# Designing a minibinder against an Exiguobacterium DUF4304 protein

The target, a DUF4304 domain-containing protein from Exiguobacterium (possibly one domain of it): MLSQQRKDMIAFLKREVVPYLRSHQFQGSFPHFRRMQSDRIDLVTFQFNRHGGSFIVELAQAPPTGFQTYWGEQISPQKMTAHDIDVDARRRLGSHSPDEDGIWFLYESAQSDQDYLRVTQQVIASFEQDILR

The starting design, a 70-residue minibinder: VSEERFREVAALTRAEMKRQRAKYGLDVSDEQIDRVLARMRRRWEASGGKELFEIVRQALKEFRALHFEQ

A model of the two together, with the target as the first chain:
């Protein structure tokens, strides 16, 4: 059962961050998004801590023709998610160097709409600084 | 799928799990990883050695579920 706080956080992400992703040509449905480029596929996945209060945003890129996993599976461009990409080829939003951990976006203390909006603003600002040019 | 191929894929899957643990800072023990991989082998054996792709996907999903909501 999802906590109400997690449901609220997801609702605010869907309202505030997903339209931002769509304006940058991402397609899909929460938590997995993909953007087809001529030279690559960009992948975004939201991943929530099972104990609540935080999430990460995984970023990955794949060849435009799809991806072959280490166990031999060919995954089509239209079906893949960031979880299909080996973790050493993924990056977390907020990571700007090889030595930097990405951001855990924290909503544990959120009590009001403004608290959830602040988290969505952090996510958007992180995307704008860095990531899917 | 041969026993040799399965063992190779299982070793690669363990390595992937350890890299995910390190990269995300997960509080997941080697014993928990070993239990996921033991279930992976049991599923492979129950399939008669035939369902490698789905079995690997399931193991990685179970590993993520130790720390992430799915």
């Amino acid at each position: 059962m999802l906590s109400q706080q997690r449901k609220d956080m997801i609702a605010f992400l869907k309202r505030e961050v997903v339209p931002y992703l769509r304006s940058h040509q991402f397609q899909g449905s929460f938590p997995h998004f993909r953007r087809m480029q001529s030279d690559r596929i960009d992948l975004v996945t939201f991943q929530f801590n099972r104990h609540g209060g935080s999430f990460i945003v995984e970023l990955a890129q794949a060849p435009p023709t799809g991806f072959q996993t280490y166990w031999g599976e060919q995954i089509s461009p239209q079906k893949m998610t960031a979880h299909d990409i080996d973790v050493d080829a993924r990056r977390r939003l907020g990571s700007h160097s090889p030595d930097e951990d990405g951001i855990w976006f924290l909503y544990e203390s959120a009590q009001s709409d403004q608290d959830y909006l602040r988290v969505t603003q952090q996510v958007i600002a992180s995307f704008e600084q860095d990531i899917l040019r | 799928v041969s026993e040799e191929r399965f063992r190779e894929v299982a070793a690669l899957t363990r390595a992937e799990m350890k890299r995910q643990r390190a990269k995300y800072g997960l509080d997941v023990s080697d014993e928990q990883i070993d239990r996921v991989l033991a279930r992976m082998r049991r599923r492979w054996e129950a399939s008669g050695g035939k369902e490698l792709f789905e079995i690997v996907r399931q193991a990685l999903k179970e590993f993520r579920a130790l720390h992430f909501e799915q």

The target's site has an aromatic loop at Tyr70 and Trp71, acidic side chains at Glu73, Asp84, Asp86 and Asp88, and a patch formed by Gln47, Ile56 and Trp104, with Arg6 and Arg50 nearby. The binder meets it with helix 1, helix 3 and a short tail.

Every structure and outcome here is a model's prediction, so experiments might tell a different story. Each round mutates the running best, which begins as the starting design.

## The tail and the aromatic loop

Round 1. The binder's Glu69 rests against the target's Arg6 and shares a backbone hydrogen bond with Phe48. What comes of changing glutamate 69 to threonine?

Result: Predicted affinity is about level, and the mutation is not kept. Thr69 preserves the backbone bond and lies against the target's Arg6, Phe48 and Arg50, suggesting that a negative charge is dispensable here.

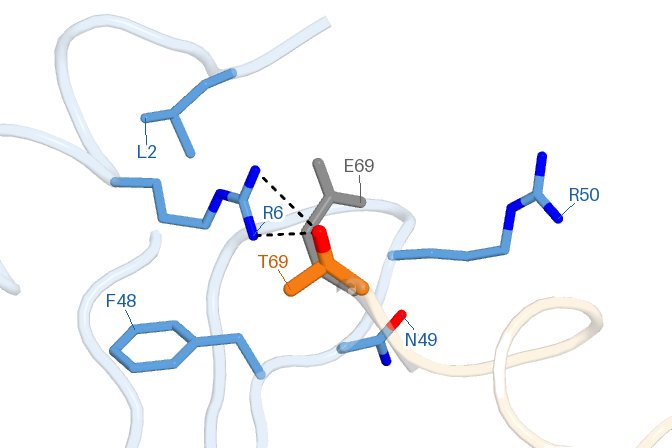
Glutamate 69 (gray) to threonine (orange), with the target's Arg6, Phe48 and Arg50 in blue. The close-ups each come from a single predicted structure, whose polar contacts are dashed; the text follows the consensus of the predictions, so the two can differ.

Round 2. The binder's Arg5, in helix 1, only grazes the aromatic loop, while Phe53, in helix 3, covers the target's Trp71, Gly72 and Glu73. How do arginine 5 to glutamate and phenylalanine 53 to glutamate fare together?

Result: The variant greatly underperforms in silico, with no reliable binding arrangement. Replacing a ring with an acid beside the target's Glu73 may be costly, though neither mutation is tested alone.

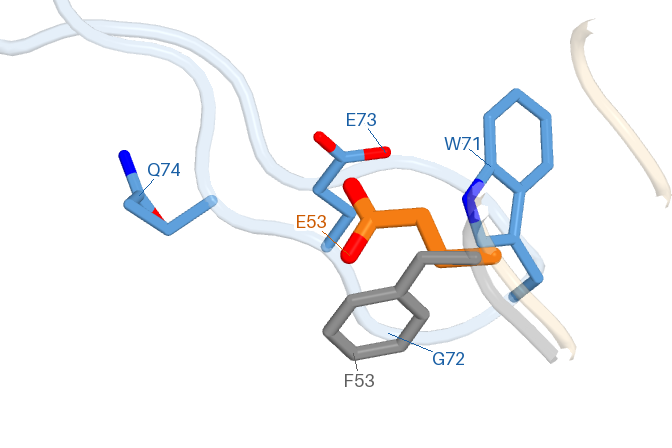
Phenylalanine 53 to glutamate, overlaid on the earlier pose beside the target's Trp71, Gly72 and Glu73.

Round 3. The binder's Thr13 (helix 1) and Arg64 (helix 3) touch and hydrogen-bond to the target's Tyr70 and His83, respectively. What about threonine 13 to tyrosine with arginine 64 to tyrosine?

Result: Predicted affinity decreases sharply, and the binder's placement becomes uncertain. A bulky ring may fit poorly at either position or at both.

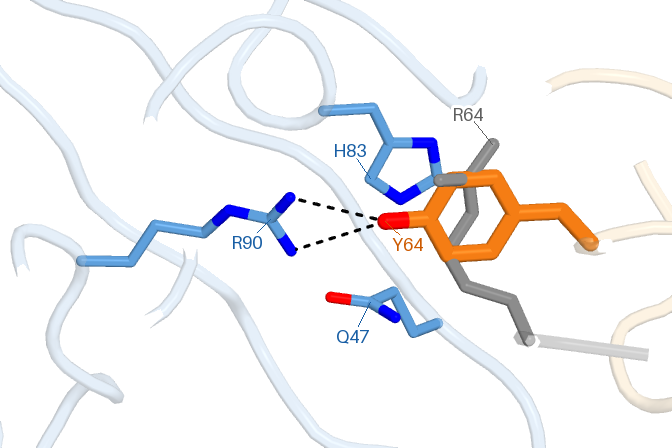
Arginine 64 to tyrosine, with the target's Gln47, His83 and Arg90.

Round 4. With the binder's Thr13 still hydrogen-bonded to the target's Tyr70, what does threonine 13 to leucine do alone?

Result: It underperforms in silico. Leu13 only brushes the target's Tyr70 and Trp71, and the binder's Val9 loses its contact with Trp71. New interactions from the binder's Arg5 and Glu16 do not compensate. Threonine's small, hydroxyl-bearing side chain probably helps seat helix 1 against this loop.

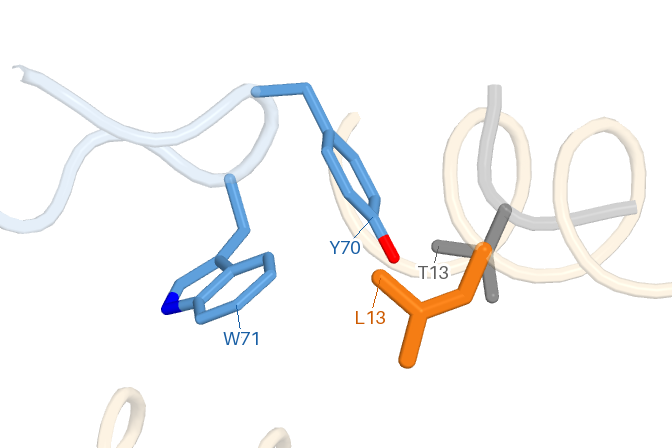
Threonine 13 to leucine, beside the target's Tyr70 and Trp71.

Round 5. In helix 3, the binder's Val56 leans on the target's Trp71, and the binder's His67 pairs backbones with the target's Arg50. What follows from valine 56 to methionine plus histidine 67 to tryptophan?

Result: There is a large decrease in predicted affinity, with no dependable model of the complex. Both replacements are larger, so crowding is plausible at either site.

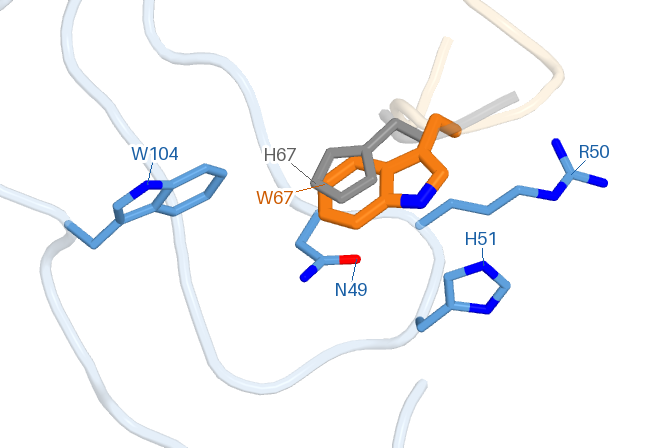
Histidine 67 to tryptophan, near the target's Asn49, Arg50 and Trp104.

Round 6. Back in the tail, the binder's Glu69 contacts the target's Arg6 and Phe48. How does glutamate 69 to arginine compare?

Result: The design underperforms by a wide margin in silico and cannot be placed reliably. Since neutral threonine is tolerated, the likely trouble is a long, positive side chain near the target's Arg6 and Arg50.

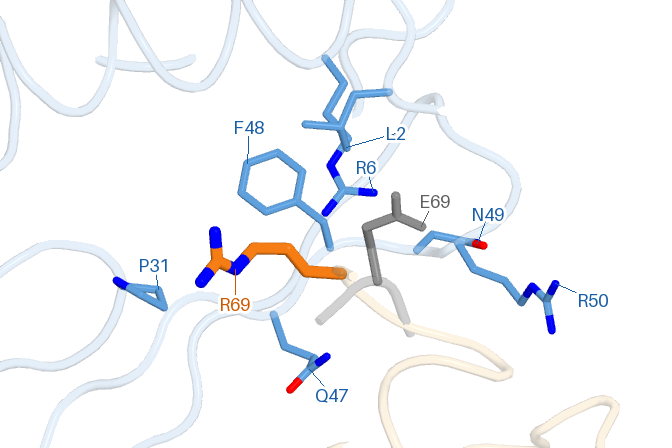
Glutamate 69 to arginine, with the target's Arg6, Phe48 and Arg50.

## Along helix 3 and into the tail

Round 7. The binder's Arg57 forms salt bridges, or close pairings of opposite charges, with the target's Glu73 and Asp84. What is the effect of arginine 57 to methionine?

Result: Predicted affinity decreases steeply, leaving the binding mode unresolved. Methionine is long and flexible but uncharged, which points to the salt bridges as an anchor.

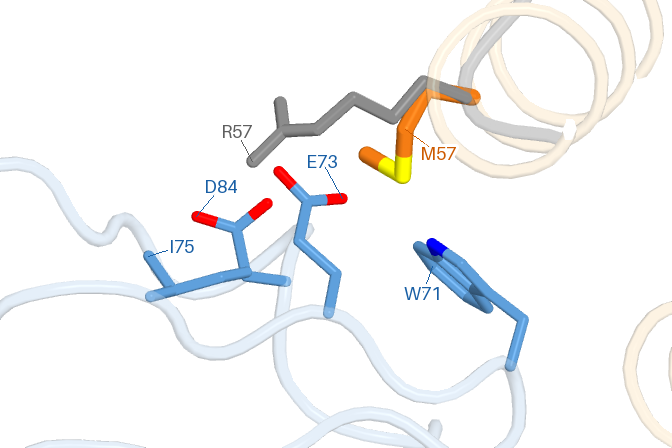
Arginine 57 to methionine, overlaid on the earlier pose near the target's Glu73 and Asp84.

Round 8. Phe68, in the binder's tail, nestles against the target's Gln47, Ile56 and Trp104. What happens on changing phenylalanine 68 to aspartate?

Result: The variant heavily underperforms in silico, and no trustworthy complex emerges. A short, charged group that prefers water is probably a poor substitute for a ring on this largely hydrophobic patch.

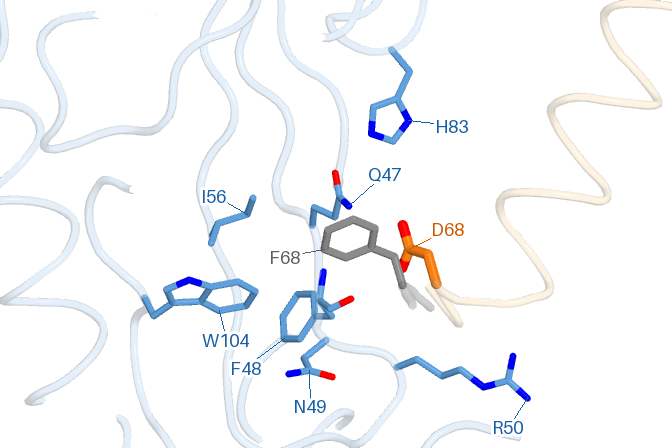
Phenylalanine 68 to aspartate, with the target's Gln47, Ile56 and Trp104.

Round 9. The binder's Arg64 lies along the target's His83 and hydrogen-bonds to it. Where does arginine 64 to leucine lead?

Result: Predicted affinity decreases greatly, and the binder's position is in doubt. Leucine's side chain is shorter and cannot hydrogen-bond, so arginine's reach or polarity may matter.

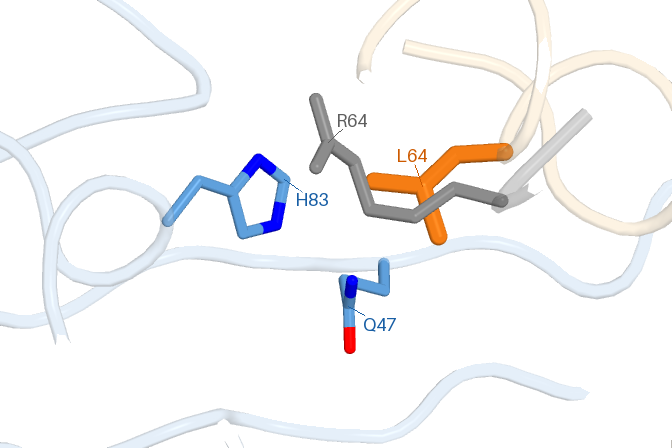
Arginine 64 to leucine, beside the target's Gln47 and His83.

Round 10. The binder's Leu60 sits against the target's Trp71. What does leucine 60 to tyrosine do?

Result: It outperforms the starting design in silico and becomes the running best. Tyr60 keeps the contact with Trp71 and also reaches the target's Tyr70, touching it and forming a hydrogen bond. A ring tipped with a hydroxyl seems well suited to this loop, adding a polar link while preserving hydrophobic contact.

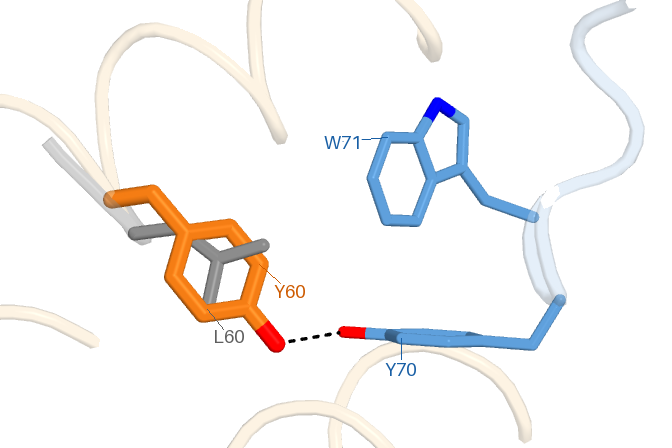
Leucine 60 to tyrosine, with the target's Tyr70 and Trp71.

Round 11. In the design now carrying Tyr60, Arg57 still pairs with the target's Glu73 and Asp84, and the binder's Ala65 hydrogen-bonds through its backbone to the target's Arg50. How do arginine 57 to methionine and alanine 65 to leucine fare?

Result: Predicted affinity decreases markedly, with no clear bound arrangement. The methionine had a similar effect alone in round 7 and could explain this, so little is learned about leucine.

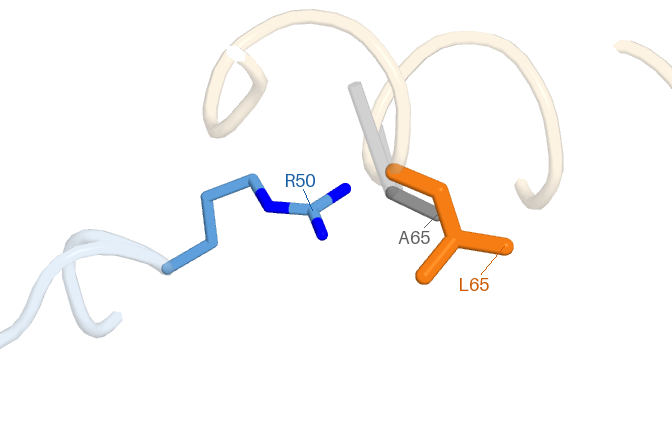
Alanine 65 to leucine, overlaid on the earlier pose beside the target's Arg50.

## The acidic stretch and its neighbours

Round 12. Gln20, in the binder's helix 1, touches the target's Val87. What comes of glutamine 20 to valine?

Result: The variant strongly underperforms in silico, and its placement is unreliable. The original contact does not explain this. Valine's shorter reach or weaker preference for helices might contribute.

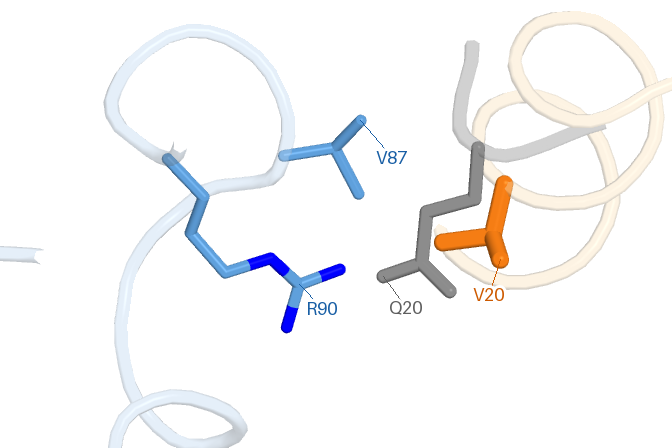
Glutamine 20 to valine, near the target's Val87 and Arg90.

Round 13. The binder's Arg57 bridges to the target's Glu73 and Asp84, while the binder's Arg64 rests on the target's His83. What about arginine 57 to asparagine together with arginine 64 to serine?

Result: A large decrease in predicted affinity follows, without a credible bound structure. Short polar groups apparently cannot stand in for both arginines, in line with rounds 7 and 9, although each mutation's share is unknown.

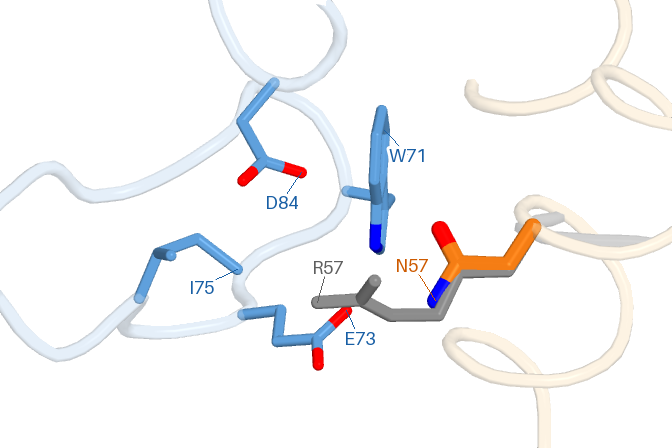
Arginine 57 to asparagine, overlaid on the earlier pose with the target's Glu73 and Asp84.

Round 14. Glu16, in the binder's helix 1, touches the target's Val87, hydrogen-bonds to its backbone and lies against the similarly charged Asp86. The binder's terminal Gln70 makes no lasting contact. What do glutamate 16 to arginine and glutamine 70 to glutamate do?

Result: Predicted affinity increases, and both mutations join Tyr60 in the running best. Arg16 forms a salt bridge with the target's Asp86 and touches Tyr70, while the binder's Glu70 finds no steady partner. Nearby, the binder's Gln20 gains a hydrogen bond to the target's Arg90 as the binder's Tyr24 loses its own. Turning repulsion into attraction at Asp86 is the likeliest explanation, but the mutations are not tested separately.

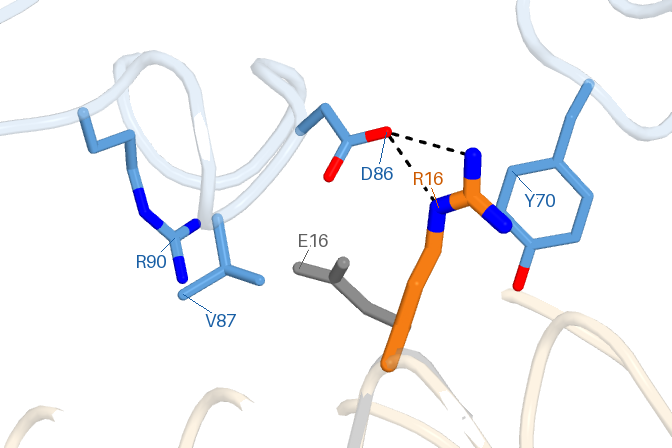
Glutamate 16 to arginine, with the target's Tyr70, Asp86, Val87 and Arg90.

Round 15. Further along helix 1, the binder's Lys23 hydrogen-bonds to the target's backbone at Val87, Arg90 and Pro98. How does lysine 23 to tyrosine compare?

Result: It underperforms the running best in silico. Tyr23 touches the target's Val87 and Pro98 and makes a backbone hydrogen bond to Arg92, but the binder's Arg19 loses its salt bridge to the target's Asp88. Lysine's flexible, charged tip probably suits these backbone oxygens better than a ring does.

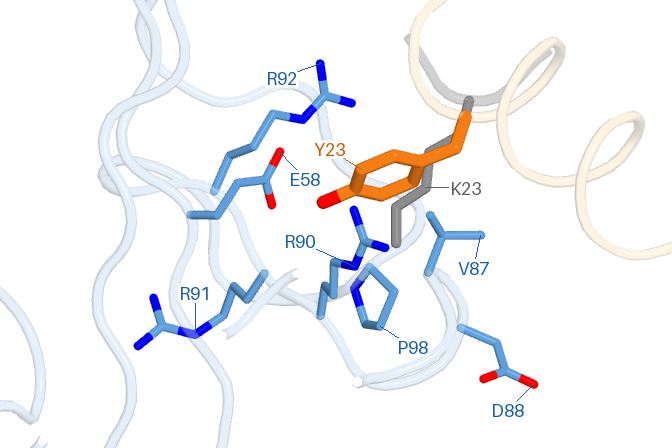
Lysine 23 to tyrosine, among the target's Val87, Asp88, Arg92 and Pro98.

Round 16. The binder's Leu12, in helix 1, leans on the target's Tyr70, and the binder's His67 pairs backbones with the target's Arg50. What follows from leucine 12 to glutamine plus histidine 67 to lysine?

Result: Predicted affinity decreases sharply, and the complex is no longer well defined. Reduced hydrophobic contact with Tyr70, added positive charge near Arg50, or both could be responsible.

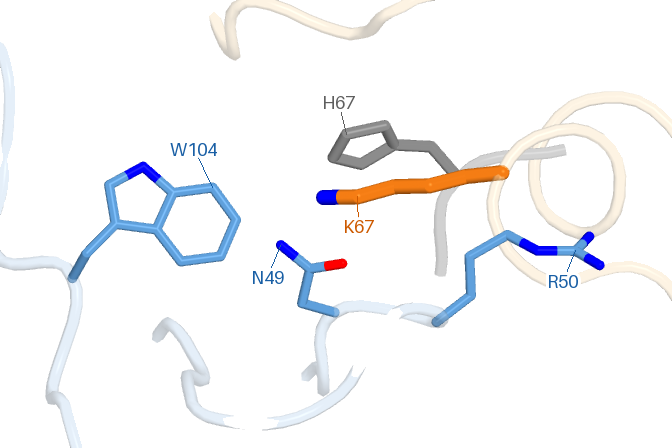
Histidine 67 to lysine, overlaid on the earlier pose near the target's Asn49, Arg50 and Trp104.

Round 17. The binder's Arg16 touches the target's Tyr70 and pairs with Asp86. What is the effect of arginine 16 to glycine?

Result: The design greatly underperforms in silico. Gly16 makes no lasting contact, and the binder's Gln20 loses its hydrogen bond to the target's Arg90, although the binder's Arg19 picks up a salt bridge to Asp86. Losing the side chain likely matters, and glycine may also loosen the helix.

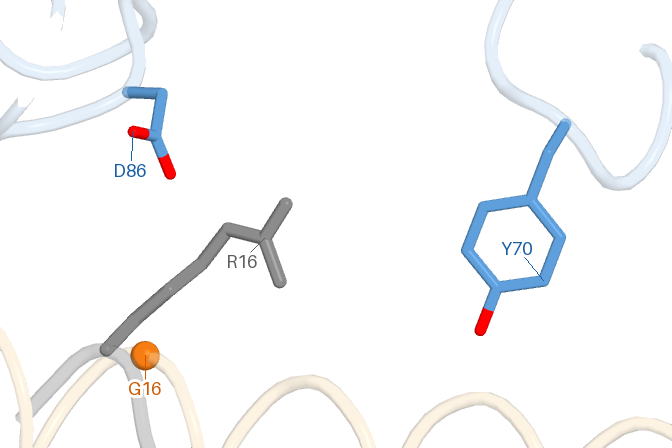
Arginine 16 to glycine, beside the target's Tyr70 and Asp86.

## The whole interface

The overall best is the design from round 14, which far outperforms the start in silico and has a confidently predicted interface. It carries leucine 60 to tyrosine, glutamate 16 to arginine and glutamine 70 to glutamate.

Its sequence: VSEERFREVAALTRARMKRQRAKYGLDVSDEQIDRVLARMRRRWEASGGKELFEIVRQAYKEFRALHFEE

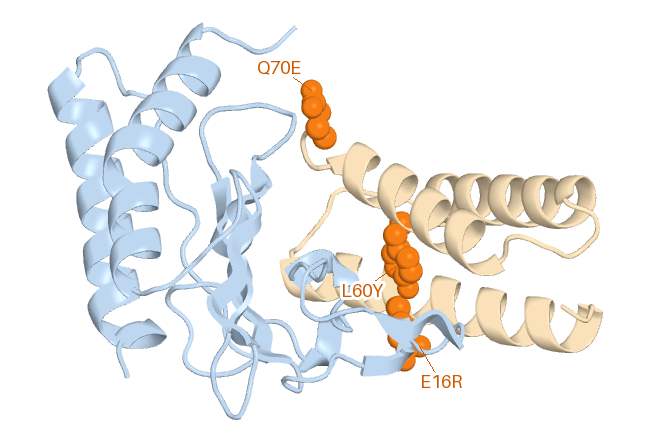
The final complex, with the target pale blue, the binder pale orange and the side chains that differ from the start as orange spheres.

Around the target's Tyr70 and Trp71, the predictions favor a hydrophobic binder face with well-placed hydroxyls. The binder's Val9, Leu12, Phe53 and Val56 supply the nonpolar surface, and Thr13 and Tyr60 the hydrogen bonds, though only the latter pair are probed individually. In the tail, they favor the ring of Phe68 against the target's Ile56 and Trp104, flanked by backbone bonds to the target's Phe48 and Arg50.

Toward the acidic stretch, they favor long, positive side chains: the binder's Arg57 for the target's Glu73 and Asp84, Arg16 for Asp86, and Arg19 for Asp88. Long polar residues are also preferred at the binder's Gln20, Lys23 and Arg64.

The predictions argue against uncharged replacements at binder positions 57 and 64, leucine at 13, glycine at 16, valine at 20, tyrosine at 23 and aspartate at 68. Charge preference is local: arginine suits the helices where they face the target's acids, but at binder position 69, beside the target's own arginines, the predictions favor glutamate or threonine.